User: The target is a MerR-family DNA-binding transcriptional regulator: MRIGELATRTGASVRSIRYYESQGLLEANRTSSGQRVFDARAVERVALIRRLLDAGLGSRAILDVLPCLTDPTLRTPYLARRLGEERARILAEADQLTRTAAALERVIVDLAAVPEKIPSDRQGIEP

The starting design is a minibinder: HRELSRRERRRALRELREDGRNFFRDQIGGKRLRSPYLRRRVRNDFRGFVEFFIRDARIRSPRDRELIRRHADRALEEFEEAAAR

Here is the predicted structure of the unmutated complex.
Amino acid sequence: MRIGELATRTGASVRSIRYYESQGLLEANRTSSGQRVFDARAVERVALIRRLLDAGLGSRAILDVLPCLTDPTLRTPYLARRLGEERARILAEADQLTRTAAALERVIVDLAAVPEKIPSDRQGIEP
Amino acid sequence: HRELSRRERRRALRELREDGRNFFRDQIGGKRLRSPYLRRRVRNDFRGFVEFFIRDARIRSPRDRELIRRHADRALEEFEEAAAR
Repeated sequence: MRIGELATRTGASVRSIRYYESQGLLEANRTSSGQRVFDARAVERVALIRRLLDAGLGSRAILDVLPCLTDPTLRTPYLARRLGEERARILAEADQLTRTAAALERVIVDLAAVPEKIPSDRQGIEP
Repeated sequence: HRELSRRERRRALRELREDGRNFFRDQIGGKRLRSPYLRRRVRNDFRGFVEFFIRDARIRSPRDRELIRRHADRALEEFEEAAAR
């Protein structure tokens, strides 16, 4: 299929599909005139890319699992390991954000220690 | 390298904004952009896309490339603000 049909069937823009190809996430054959042609498996590949983006993976993390996307014999163990590593990275960043929020709460509490006219000492929600 | 004409420049900026919006939408998948983590990842991916756009649109002049980058940064801020609401 041509790139316009692939875009329609997947909901991705044509420029995004060219970008994915340029990053090695997607393969295209060329016609004798140089036009991109994709097989039916390209629809599944773009759908997978979009699901991983929706899960919060960036293009770089998706690229890191590329060997599993191009070689089914490596798909399960390599993909699971790489996704597990990305999940661990996300959890570590979530933990850092939690610590940042706690630090900000201490600043807010310190500011609330200034005398007030109204009893509003119950601030925020307990974690 | 040859600079773009005024008409060509206007077309490139229009394409950048349209394609950039579509790329941005694909990156966030309908989510609201309220997480600093997601914002940072989307911003990095978007800047990579802009460099690809420059190459794919065959924009050669350093002056025109810088113009595209400045407008892309502005567009990204607008897209982020819309997605944060």

How does it sit?

Reply: Two binder helices do most of the work. F23, F49, F52 and F53 gather around target R15 and Y19, while E15, D19 and D56 pair with R15. Binder Y37, R40 and R41 reach a second patch around target E86 and E93. All structures and outcomes here are computed, not measured.

User: With this as reference, how does binding change with N to A at position 22, Y to R at 37 and F to Y at 49? These touch target S13, I90/E93 and R15/Y19, respectively.

Reply: Predicted binding stays about the same, so the reference stands. R37 pairs with target E93 while binder R40 stops doing so, perhaps an even trade. Y49 keeps the ring contacts.

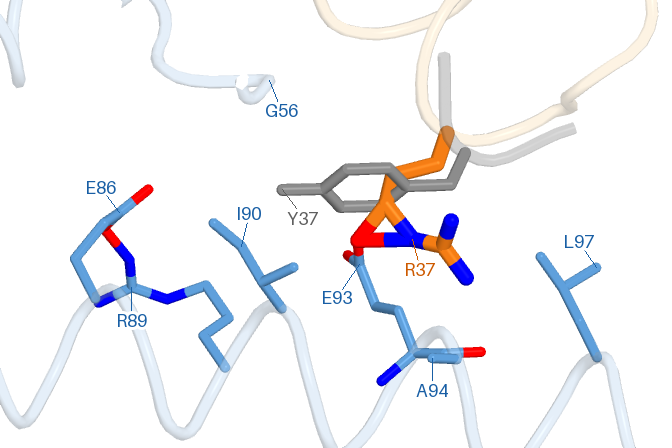
Y to R at 37 near target E93, with the old side chain gray, the new orange and target residues blue. In every panel, a dashed line is a polar contact in that particular model; the description keeps to bonds found in a majority of the models.

User: How does the bound state respond to R to E at 25, Q to A at 27 and R to Q at 40? R25 has no steady partner, Q27 touches target L53, and R40 pairs with E93.

Reply: It is predicted to be destabilised, with no reliable pose. Lost packing and charge pairing may both contribute.

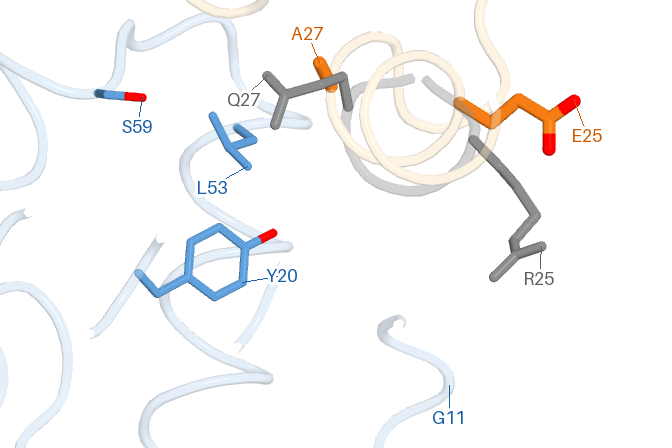
Q to A at 27 and R to E at 25, with target Y20 and L53.

User: Do D to V at 19 and D to W at 26 make a better binder? D19 pairs with target R15, and D26 with S16 and R50.

Reply: No, a worse one in prediction, with uncertain placement. Neither replacement can balance an arginine's charge.

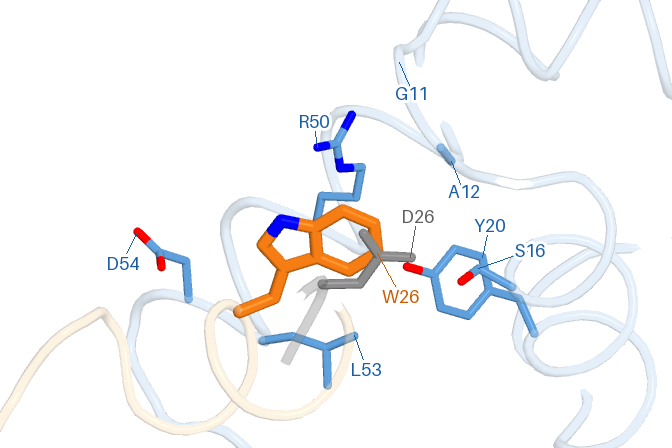
D to W at 26, with target S16 and R50.

User: What about Q to R at 27, Y to A at 37 and D to A at 56? The originals contact target L53, I90/E93 and R15/R18.

Reply: Predicted binding erodes sharply, and no pose is dependable. Removing an acid beside two arginines is one plausible cause.

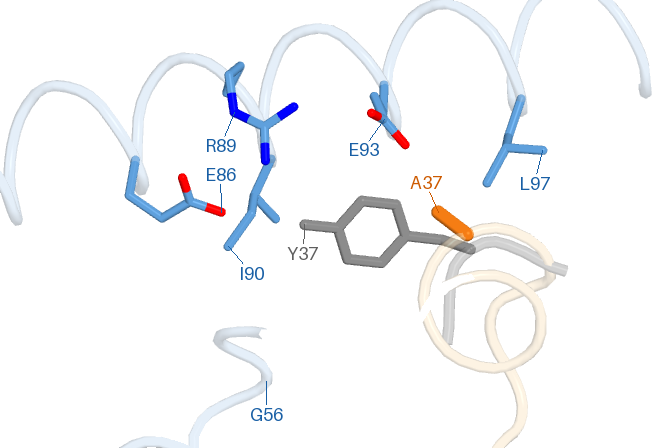
Y to A at 37, overlaid on the earlier pose near target I90 and E93.

User: And Y to R at 37 with F to M at 52? Y37 rests on target I90/E93, and F52 on R15, R18, Y19 and S22.

Reply: The modelled bound state is stabilised, making this the reference. R37 pairs with target E86, M52 keeps all those partners except R15, and binder D45 gains a hydrogen bond to Y19. Other contacts vanish, so the source of the gain is unclear.

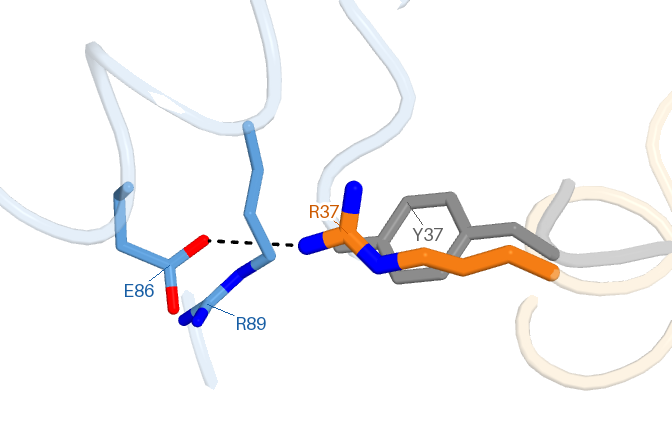
Y to R at 37 beside target E86 and R89, with the old binder overlaid on the new pose.

User: Do K to R at 31, L to N at 38 and N to F at 44 help? K31 bonds to target D54's backbone, L38 has no steady partner, and N44 grazes Y19.

Reply: No, predicted binding is far worse, without a settled pose. The contacts don't reveal why.

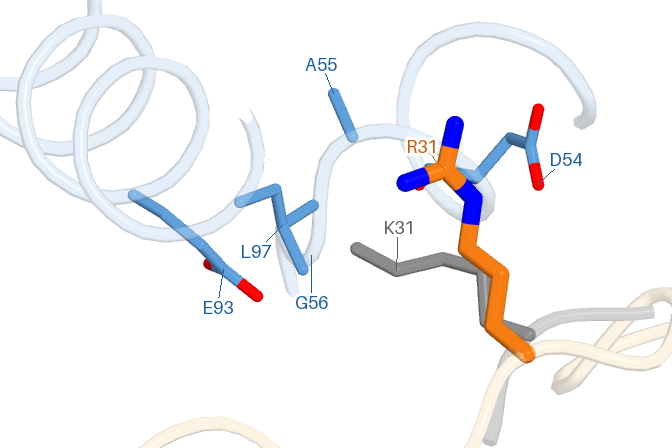
K to R at 31, overlaid on the earlier pose near target D54.

User: What follows from G to S at 48, M to F at 52 and R to E at 60? G48 skims target Y19, M52 lies against R18, Y19 and S22, and R60 lacks a steady partner.

Reply: Predicted binding rises, and all three are carried forward. S48 hydrogen-bonds to target Y19, F52 regains R15, and E60 stays unengaged. A fuller fit around Y19 probably helps.

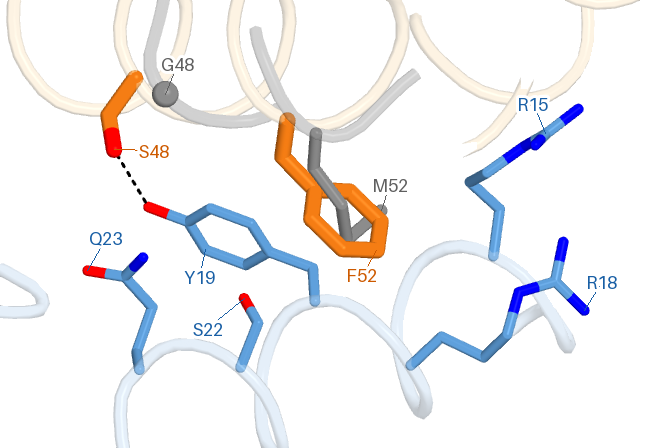
M to F at 52 and G to S at 48, with target R15 and Y19.

User: How does the complex fare with Q to M at 27 and R to H at 47? Q27 now only brushes target L53 and S59, and R47 has no lasting contact.

Reply: It is modelled as more stable and becomes the reference. M27 grazes target L53 and D54, and binder K31 recovers its salt bridge to D54. Neither new side chain makes a contact that explains the gain.

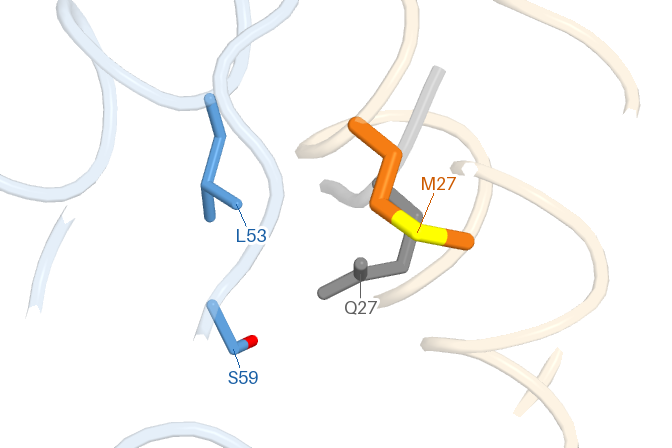
Q to M at 27, with target L53 and S59.

User: Is the binder better with D to L at 26, F to Y at 49 and F to D at 53? D26 bonds to target Y20 and R50, both rings touch R15, and F49 also touches Y19.

Reply: No, it is predicted to be much worse, with no clear placement. Y49 was tolerated earlier, so suspicion falls on positions 26 and 53.

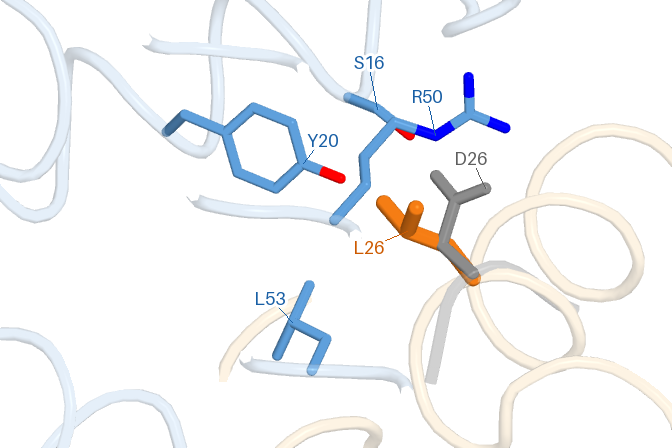
D to L at 26, overlaid on the earlier pose near target Y20 and R50.

User: How does binding respond to D to K at 26, R to D at 37 and S to F at 48? These engage target Y20/R50, E93 and Y19.

Reply: It falls steeply in prediction, leaving no trustworthy pose. Both charge reversals would face like charges, and F48 may crowd target Y19.

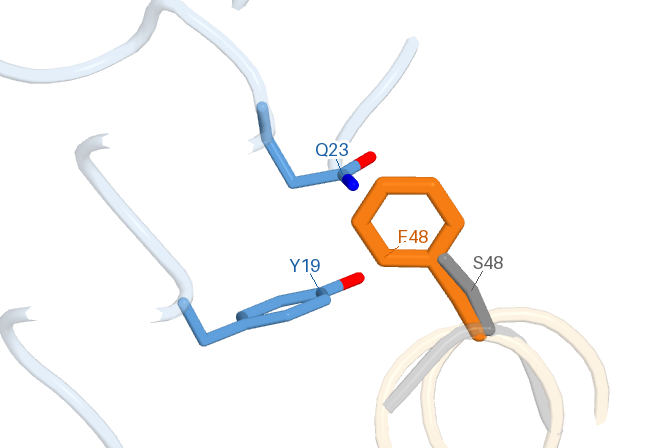
S to F at 48, overlaid on the earlier pose near target Y19.

User: What about E to A at 15 and R to H at 41? E15 pairs with target R15, while R41 bonds to G56's backbone and E86.

Reply: The predicted bound state is destabilised. A15 and H41 only graze the target, probably lacking the reach and charge to keep those bonds.

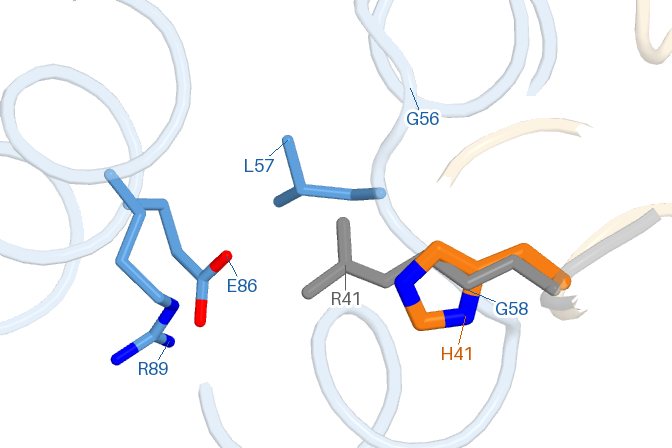
R to H at 41, with target G56 and E86.

User: Do N to E at 22, D to T at 26 and D to E at 45 improve things? N22 touches target S13, D26 bonds to Y20/R50, and D45 meets G58/S59.

Reply: Yes, in prediction, and this becomes the reference. E22 hydrogen-bonds to target S13 and S16 and takes over the R50 salt bridge. T26 bonds to R50 and nestles against L53, while E45 spans Y19 and S59. Glutamate's extra length plausibly links more partners.

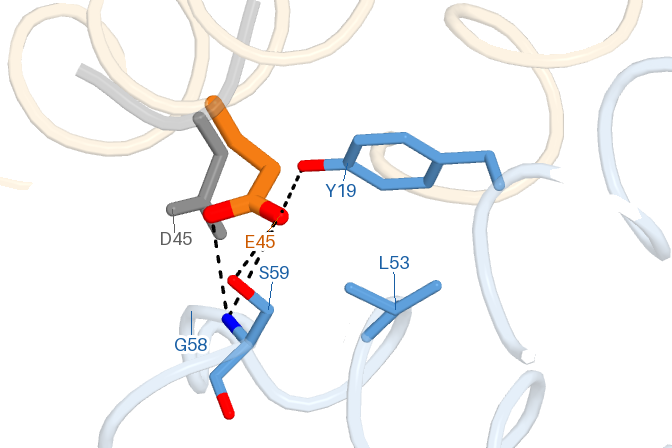
D to E at 45, with target Y19 and S59.

User: What happens with R to H at 41, E to F at 45 and F to S at 52? These contact target G56, Y19/G58/S59 and the R15 to S22 stretch.

Reply: Predicted binding drops heavily, and the pose is unresolved. F45 cannot make glutamate's hydrogen bonds, and S52 probably leaves a gap.

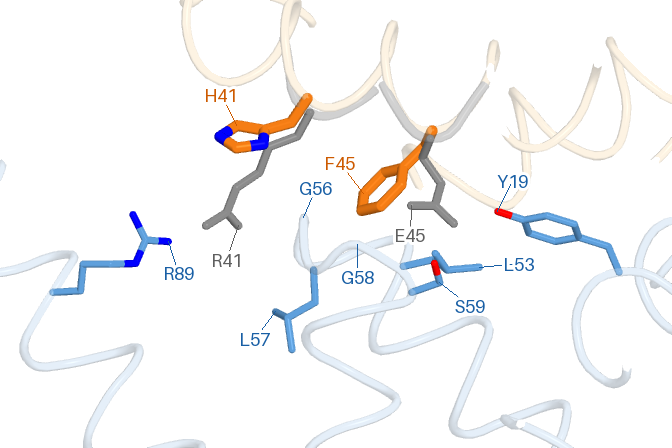
E to F at 45 and R to H at 41, overlaid on the earlier pose near target G56 and S59.

User: How is the complex affected by E to D at 15, F to K at 53 and D to Y at 56? All three contact target R15, and D56 also R18.

Reply: It is strongly destabilised in the model, with no convincing pose. Adding positive charge and removing an acid likely suits these arginines poorly.

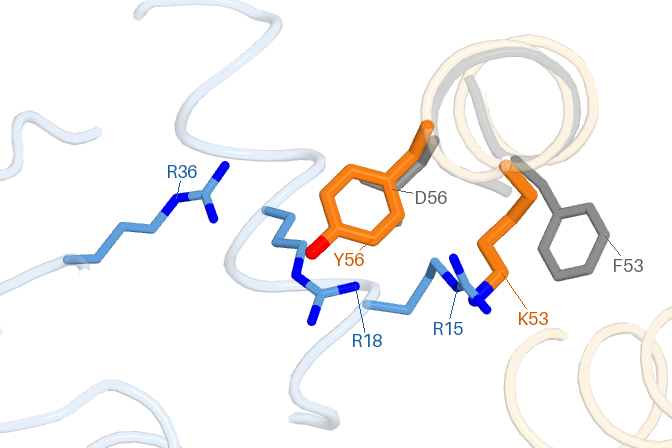
D to Y at 56 and F to K at 53, overlaid on the earlier pose near target R15 and R18.

User: Are R to N at 37, R to W at 41 and D to V at 56 an improvement? The originals bond to target E93, G56 and R15/R18.

Reply: No, the prediction is far worse and the placement doubtful. Losing salt bridges at both patches may be responsible.

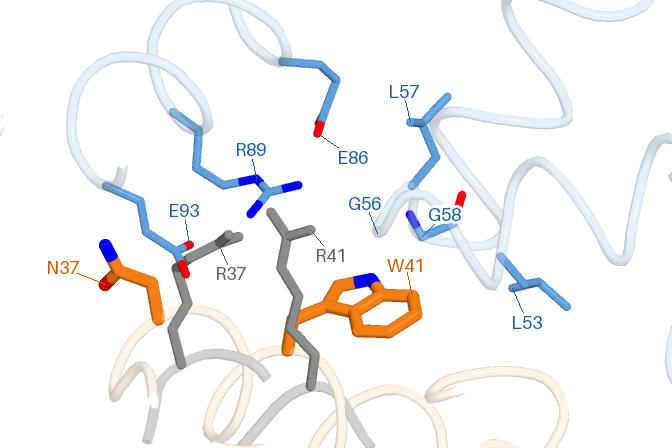
R to W at 41 and R to N at 37, with target G56 and E93.

User: How do F to N at 52 and A to G at 57 change binding? F52 covers target R15, R18, Y19 and S22, and A57 brushes R15.

Reply: They erode predicted binding greatly, with no firm pose. Asparagine offers less packing surface, and glycine may loosen the helix.

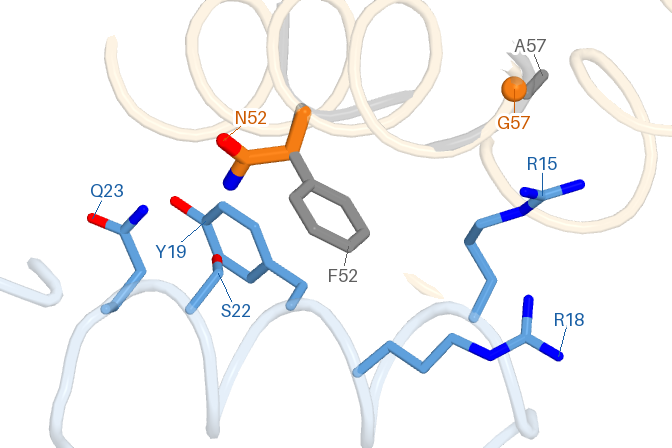
F to N at 52 and A to G at 57, overlaid on the earlier pose near target R15 and Y19.

User: And D to N at 19, F to Y at 23 and F to Y at 53? D19 and F53 contact target R15, and F23 touches Y19.

Reply: The computed bound state is much less stable, its pose uncertain. N19 lacks the pairing charge, and the added hydroxyls may fit badly.

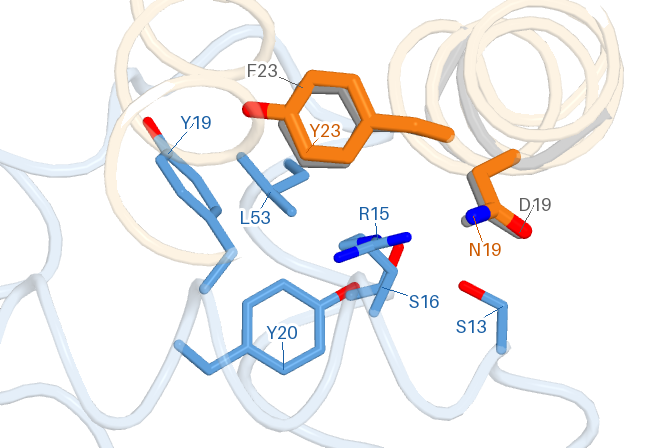
F to Y at 23 and D to N at 19, overlaid on the earlier pose near target R15 and Y19.

User: Which design is best overall?

Reply: The variant that introduces E22, T26 and E45, predicted to bind far better than the start, with a confident interface: HRELSRRERRRALRELREDGREFFRTMIGGKRLRSPRLRRRVRNEFHSFVEFFIRDARIESPRDRELIRRHADRALEEFEEAAAR

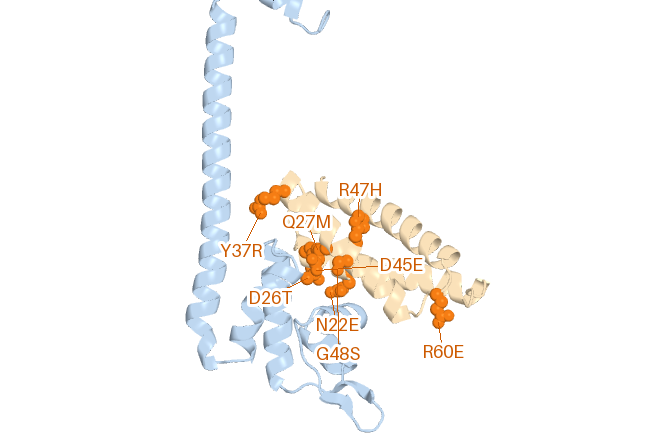
The final complex, target pale blue and binder pale orange, with changed side chains as orange spheres.

User: What does this target want from a binder?

Reply: The predictions favor phenylalanines at binder positions 23, 49, 52 and 53 around target R15 and Y19, though Y49 and M52 appear tolerated. They favor acids at 15, 19 and 56 facing target R15 and R18, and E22 with a small polar T26 facing R50. Binder S48 and E45 supply hydrogen bonds to target Y19, while K31, R37 and R41 hold target D54, E93 and G56.

They disfavor removing the acids around target R15, small polar residues at binder position 52, bulky or positive ones at 26, and rings at 45 or 48. Since the substitutions come in groups, each individual preference remains an inference.